How can a binder grip a surface where oily side chains, which favor burial, lie among charged and polar ones, which favor water? That is the problem posed by a patch of strands and loops on a NAC domain-containing protein from Leersia perrieri.

Target sequence: MSEFVFDRVPPKDTENLIHHADLYGGEPNDLAGMFAPVERCDNGDRFFFTSCKQHNESERKAGDGTWVRLSNMEVKNDEGVKVGETQSFRFKKDGMYTEWLMEEHHCAVQQAVASEEEPVICRMYML

Starting nanobody: QVQLQESGGGLVQPGGSLRLSCAASGTDYVPLYMGWYRQAPGKERELVASIIFLFFKYYAESVEGRFTISRDNVKNTLYLQMNSLKPEDTAMYYCRDFLSDSWGQGTQVTVSS

The two are predicted to dock like this:
Amino acid sequence: MSEFVFDRVPPKDTENLIHHADLYGGEPNDLAGMFAPVERCDNGDRFFFTSCKQHNESERKAGDGTWVRLSNMEVKNDEGVKVGETQSFRFKKDGMYTEWLMEEHHCAVQQAVASEEEPVICRMYML
Amino acid sequence: QVQLQESGGGLVQPGGSLRLSCAASGTDYVPLYMGWYRQAPGKERELVASIIFLFFKYYAESVEGRFTISRDNVKNTLYLQMNSLKPEDTAMYYCRDFLSDSWGQGTQVTVSS
């Protein structure tokens, strides 16, 4: 019944901070060369609105490397009600962890989806 | 098609506080990137604050430290807590969903003695 609405065309103004691109379709170094970080951010924060096909796994493949999950934390509002989850990842390539970090922000109230893909907002940054 | 409804505006004395609300409805999705704009008479509409998900917040310099944007995605409602209000904060305030480029009808805030 429900459809994802996250595939809408983004606003055109210069205040849009989210890139509509597949975070898992490239390695973080390549993505950083393609997408500008948020202005006035020390960690080079980049935000992506993307679909996660691997949400049931502890790893996310990207190019020749892998985002390895470090943590999964519940997000609760002021009333203690779960409203989402934040999963943290570190990029590993050639057997070595890199300095690239990623957070997946999952919304607890999303409608049921027709596929196993889950829309997420991702923050990509460096230590 | 998301529908946005603002509330909480009104007349307040300088130094006072108001809390604006923006209820989102009419769709199966959760608006994840939203903001508040304002337009004073004779001026251009300006971004006051925006929020990505629940955490990543932006504020215009003129309101930083006085205004707080927040969101409850279970209630599908965006908030703007406005403290230490000044006459220059007088404006029509609008909420916006950036992803659908949807706007509310606005709520008037008037700060005068």

Every structure here, and every verdict on whether binding rises, falls or holds, is computed rather than measured. Numbering is sequential along each chain, and residues are the nanobody's unless assigned to the target. CDR1, CDR2 and CDR3 are its binding loops. Each mutant is made from and compared with the best design so far, and only improvements carry forward.

## Positions 54 and 96

Problem: What follows from proline in place of Leu54 in CDR2 and leucine in place of Arg96 in CDR3?

Solution: The pair is predicted to diminish binding. Leu54 only grazes target Val75 and Val83, while Arg96 forms a salt bridge with target Asp13 that leucine cannot make. That loss may matter, but the mutant has no reliable modelled placement.

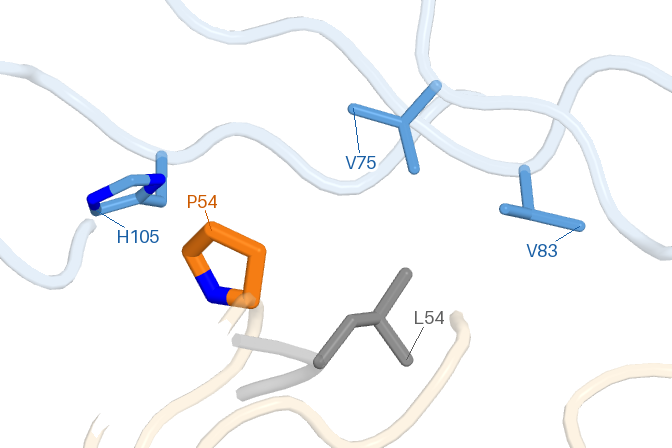
Proline in place of Leu54 near target Val75, Val83 and His105, with the old side chain gray, the new orange and target residues blue. Dashes in these pictures mark polar contacts in a single prediction; the text counts only contacts that most of the models share.

## Positions 55 and 96

Problem: How about glutamate in place of Phe55 in CDR2, with asparagine in place of Arg96?

Solution: Predicted binding diminishes, and the mutant's position is uncertain. Phe55 rests against target Val75 and His105, where a charge may be costly to bury. Asparagine also cannot keep the salt bridge, so either change could be responsible.

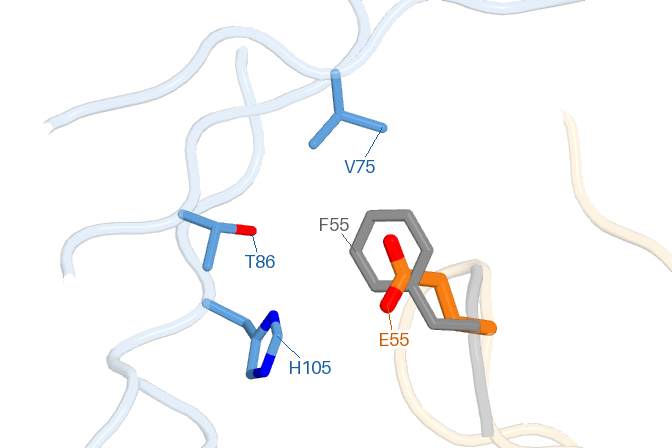
Glutamate in place of Phe55, beside target Val75, Thr86 and His105.

## Positions 29 and 56

Problem: What do methionine in place of Tyr29 in CDR1 and lysine in place of Phe56 in CDR2 do?

Solution: They are predicted to diminish binding, and no dependable arrangement emerges. Tyr29 has no steady partner, whereas Phe56 lies against target Phe47, His105 and Arg123. Trading that ring for a positive charge near arginine is the likelier cause.

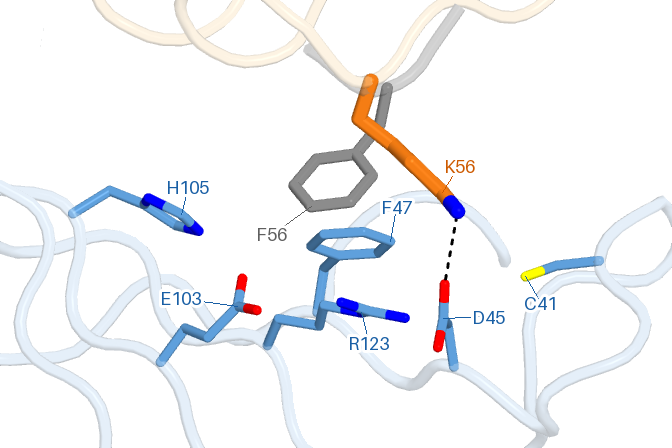
Lysine in place of Phe56, near target Phe47, His105 and Arg123.

## Positions 30 and 99

Problem: Take leucine in place of Val30 in CDR1 and glutamine in place of Leu99 in CDR3. What happens?

Solution: Binding is expected to stay about the same. As the nanobody shifts, position 30 keeps target Cys107 but loses Val109, and position 99 exchanges target His20 for Phe49.

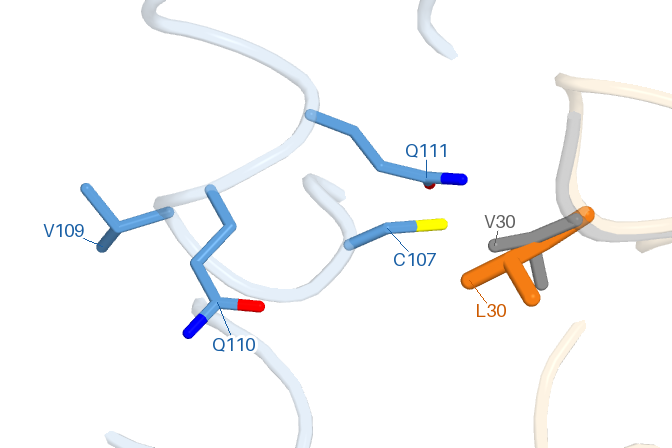
Leucine in place of Val30, with target Cys107, Val109 and Gln110.

## Positions 33 and 53

Problem: What comes of proline in place of Tyr33 in CDR1 and methionine in place of Phe53 in CDR2?

Solution: These changes roughly preserve predicted binding. Tyr33's hydrogen bonds to the backbone of target Glu15 and Leu17 give way to proline packing against target Ile18 and Ile121. Met53 retains target His105 but not Cys107. The nanobody moves, and new contacts, including a hydrogen bond from Tyr58 to target Asp45, may compensate.

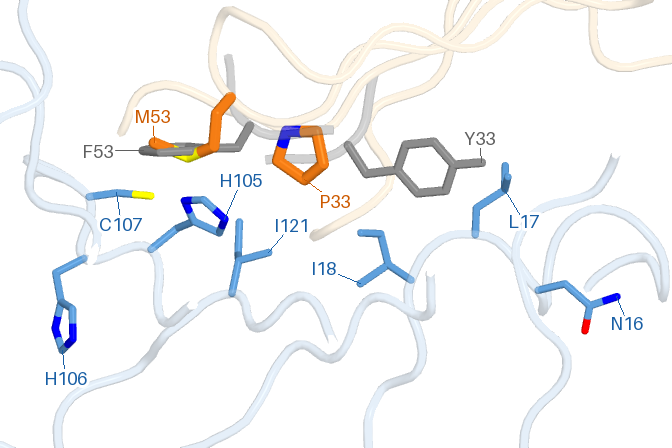
Proline in place of Tyr33 and methionine in place of Phe53, with target Ile18, His105 and Ile121.

## Positions 30 and 53

Problem: And phenylalanine in place of Val30, with serine in place of Phe53?

Solution: This mutant is predicted to diminish binding and cannot be placed with confidence. Both original residues touch target Cys107, and Phe53 also meets target His105. Serine may offer too little nonpolar surface, or the new ring may crowd its neighbors.

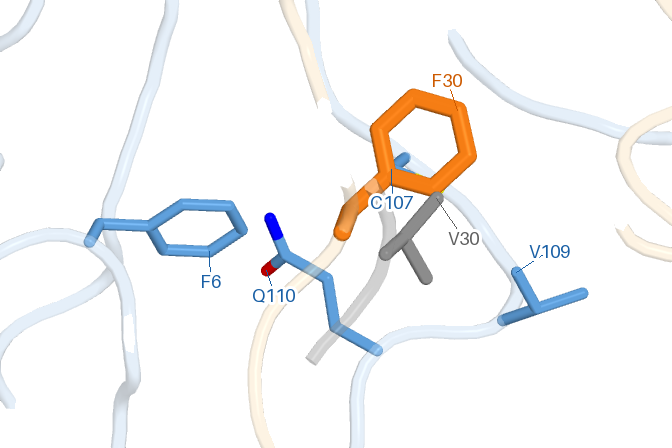
Phenylalanine in place of Val30, overlaid on the earlier design's pose near target Phe6, Cys107 and Val109.

## Positions 29 and 30

Problem: What results from phenylalanine in place of Tyr29 and leucine in place of Val30?

Solution: Together they are predicted to boost binding, and both carry forward. Phe29 still lacks a steady partner, while Leu30 leaves target Cys107 and Val109 for Gln110. In the shifted complex, Pro31 reaches target Cys107 and Phe98 meets target Asn16. The benefit may therefore be indirect, and neither change can claim it alone.

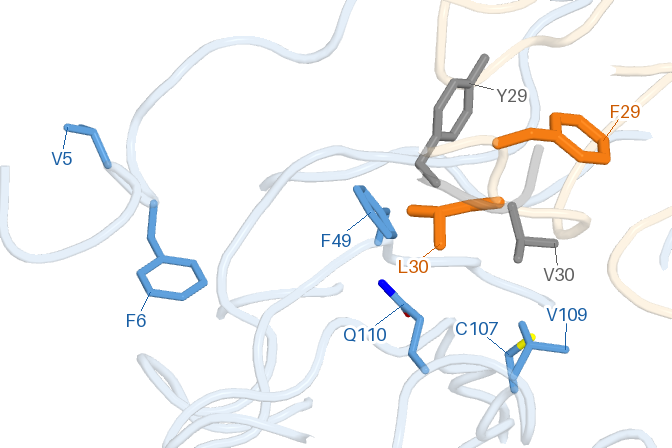
Phenylalanine in place of Tyr29 and leucine in place of Val30, with target Cys107, Val109 and Gln110.

## Positions 32 and 96

Problem: How does the design fare with threonine in place of Leu32 in CDR1 and lysine in place of Arg96?

Solution: Modelled binding diminishes. Thr32 still touches target Ile121, but Lys96 lacks even arginine's now faint contact with target Asp13. Tyr33 loses its hydrogen bond to target Glu15 and Phe98 leaves target Asn16, suggesting a wider loosening.

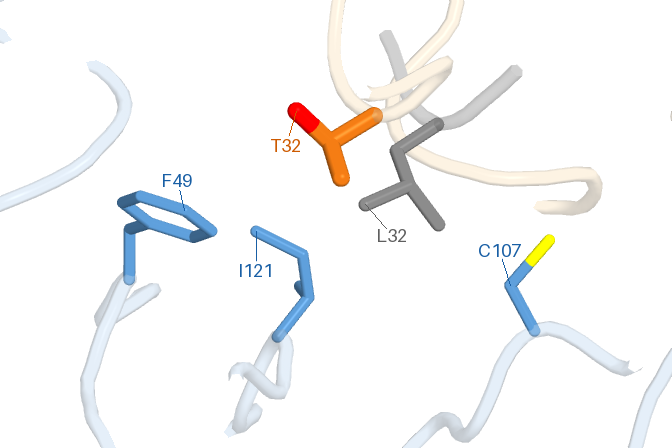
Threonine in place of Leu32, among target Phe49, Cys107 and Ile121.

## Positions 30 and 52

Problem: What about glutamine in place of Leu30 and, in CDR2, tryptophan in place of Ile52?

Solution: The pair is predicted to diminish binding sharply. Leu30 touches target Gln110, and Ile52 nestles against target Leu17 and Phe47. Tryptophan may be too bulky for that space, though without a trustworthy model of the complex this remains an inference.

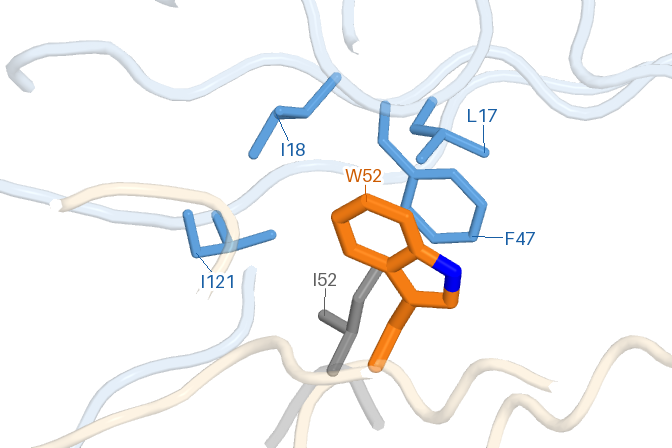
Tryptophan in place of Ile52, among target Leu17, Ile18, Phe47 and Ile121.

## Position 33

Problem: What does threonine in place of Tyr33 do alone?

Solution: It diminishes predicted binding. The shorter side chain loses the hydrogen bonds to the backbone of target Glu15 and Leu17 and merely brushes target Ile18 and Ile121. The nanobody shifts, and Pro31 and Leu32 lose packing. New hydrogen bonds from Tyr58 to target Asp45 and Tyr59 to target Arg40 apparently fall short of compensating.

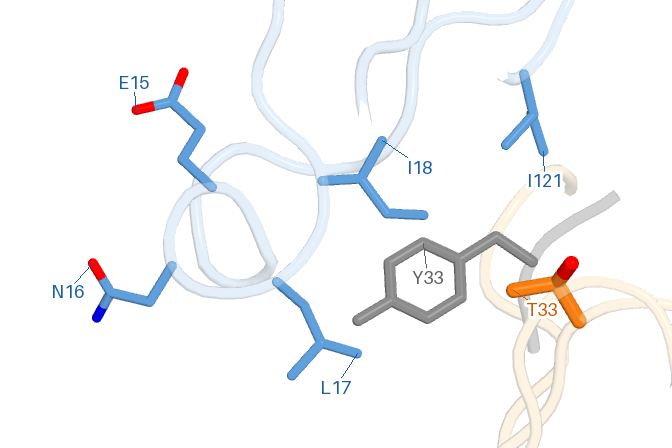
Threonine in place of Tyr33, near target Glu15, Leu17, Ile18 and Ile121.

## Positions 33 and 54

Problem: What happens with serine in place of Tyr33 and proline in place of Leu54?

Solution: The combination is predicted to boost binding and becomes the best design so far. Serine also surrenders tyrosine's hydrogen bonds, but Pro54 settles against target Val75 and His105, where leucine made only glancing contact with the surface. As the nanobody moves, Leu32 gains target Cys107 and Phe53 gains target His106, though Phe55 leaves target His105.

Proline restricts the backbone and may shape CDR2 to fit these strands. It also appears in an earlier mutant with diminished predicted binding, so context seems to matter.

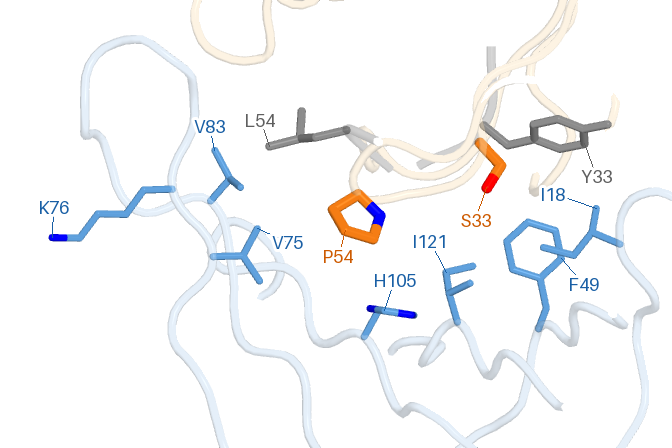
Serine in place of Tyr33 and proline in place of Leu54, with target Ile18, Phe49, Val75 and His105.

## Positions 50 and 56

Problem: Within CDR2, what follows from tyrosine in place of Ser50 and histidine in place of Phe56?

Solution: Computed binding holds about level, so neither is kept. Tyr50 presses against target Leu17, which serine only skims. His56 keeps a ring on target Phe47 and hydrogen-bonds to target His105, but loses target Arg123. Lost packing by Ile52, Phe98 and Leu99 may cancel the gains.

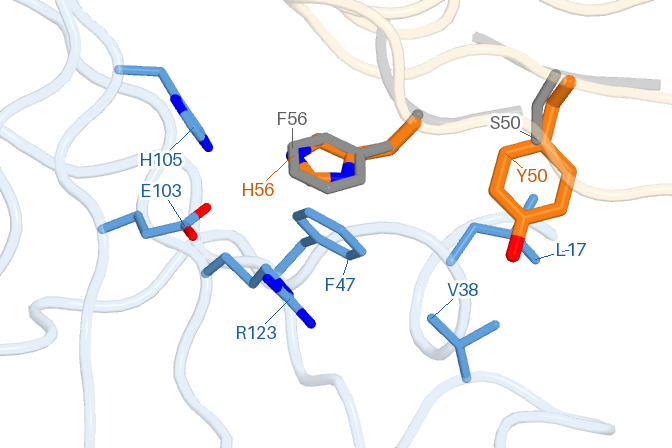
Tyrosine in place of Ser50 and histidine in place of Phe56, with target Leu17, Phe47 and His105.

## Position 59

Problem: What is the effect of arginine in place of Tyr59 in CDR2?

Solution: It is predicted to diminish binding. The backbone hydrogen bond to target Arg40 survives, yet Phe98 parts from target Phe49 and Leu99 from target Pro119. The local contacts do not explain these losses in CDR3.

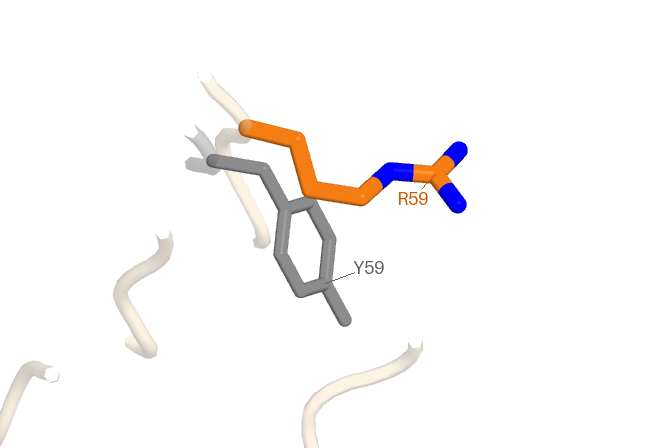
Arginine in place of Tyr59, with no target residue close enough to draw.

## Positions 53 and 96

Problem: Consider threonine in place of Phe53 and lysine in place of Arg96. How does binding respond?

Solution: It is expected to diminish. Phe53 spans target Val83, His105, His106 and Cys107, whereas threonine meets target Phe47 and His105 in a shifted complex that also costs CDR1 contacts. Arg96 has no steady partner here and lysine hardly reaches target Thr14, so the missing ring is the likelier cause.

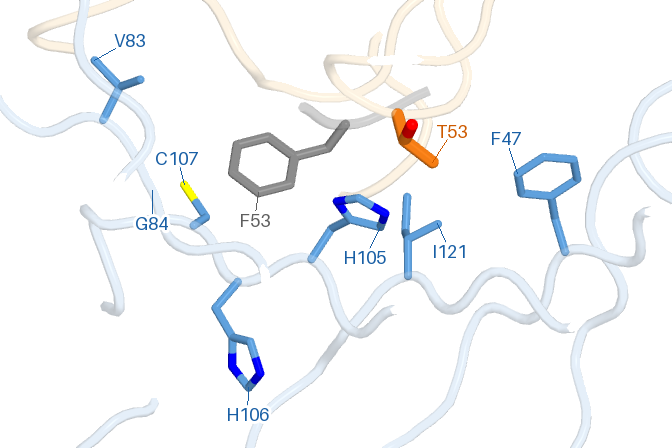
Threonine in place of Phe53, near target Phe47, Val83, His105 and Cys107.

## Positions 52 and 56

Problem: What do valine in place of Ile52 and leucine in place of Phe56 bring?

Solution: Predicted binding diminishes greatly. Position 52 slides from target Leu17 and Phe47 to Ile18 and Ile121, while Leu56 keeps target Phe47 but loses His105 and Arg123. Tyr59's hydrogen bond to target Arg40 disappears, although Arg96 gains a salt bridge with target Glu15. Both replacements are oily, suggesting that size and shape also matter.

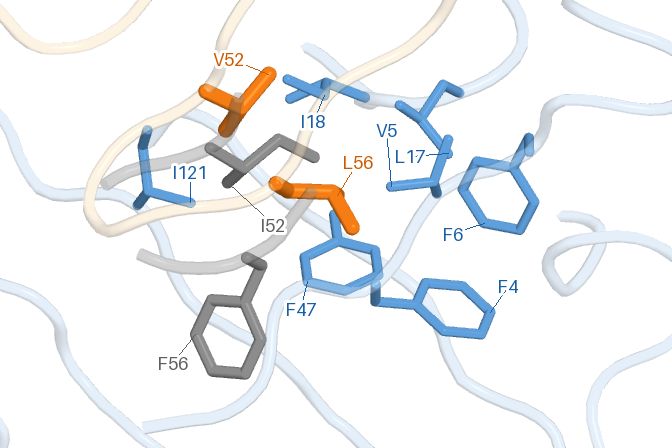
Valine in place of Ile52 and leucine in place of Phe56, with target Leu17, Ile18, Phe47 and Ile121.

## Position 58

Problem: What comes of phenylalanine in place of Tyr58 in CDR2?

Solution: The change is predicted to boost binding and is kept. Removing the hydroxyl sacrifices a hydrogen bond to target Asp45, but the ring retains target Val38 and Phe47 and adds Leu17. Framework residue Asn73 also gains target Val83. Nonpolar packing plausibly outweighs a hydrogen bond that must compete with water.

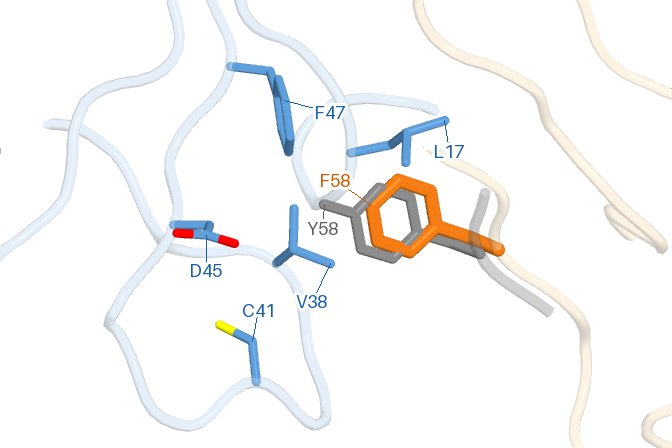
Phenylalanine in place of Tyr58, among target Leu17, Val38, Asp45 and Phe47.

## What the predictions favor

The best design overall carries Phe29, Leu30, Ser33, Pro54 and Phe58. Its interface is confidently modelled, and it is predicted to bind far better than the starting nanobody.

Final sequence: QVQLQESGGGLVQPGGSLRLSCAASGTDFLPLSMGWYRQAPGKERELVASIIFPFFKFYAESVEGRFTISRDNVKNTLYLQMNSLKPEDTAMYYCRDFLSDSWGQGTQVTVSS

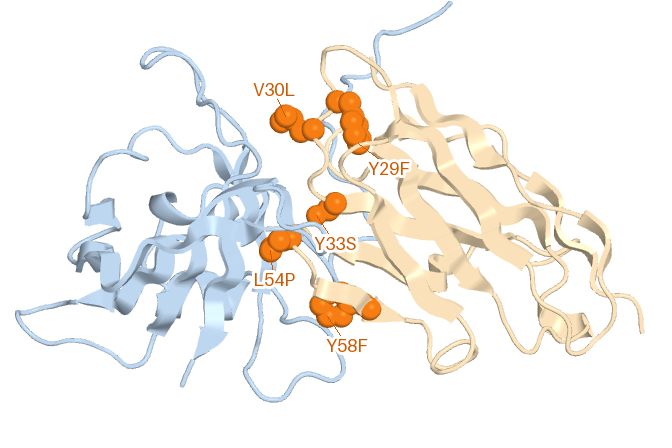
The final complex, with the target pale blue, the nanobody pale orange and side chains that differ from the start as orange spheres.

The predictions favor a closely fitted nonpolar interface led by CDR2: isoleucine at 52 and phenylalanine at 58 against target Leu17 and Phe47, and rings at 53 and 56 around target His105. Pro54, favored together with Ser33, joins Phe55 on target Val75. Hydrophobic Leu32, Phe98 and Leu99 cover target Phe49, while salt bridges link Arg96 to target Asp13 and Glu64 to target Arg40.

They disfavor threonine at 33 and arginine at 59. Paired changes argue more tentatively against resizing Ile52, small polar residues at 53, charges at 55 or 56, leucine at 56, and replacing Arg96. Methionine at 53 and histidine at 56 appear tolerable in their pairings, perhaps because each keeps enough bulk against the target.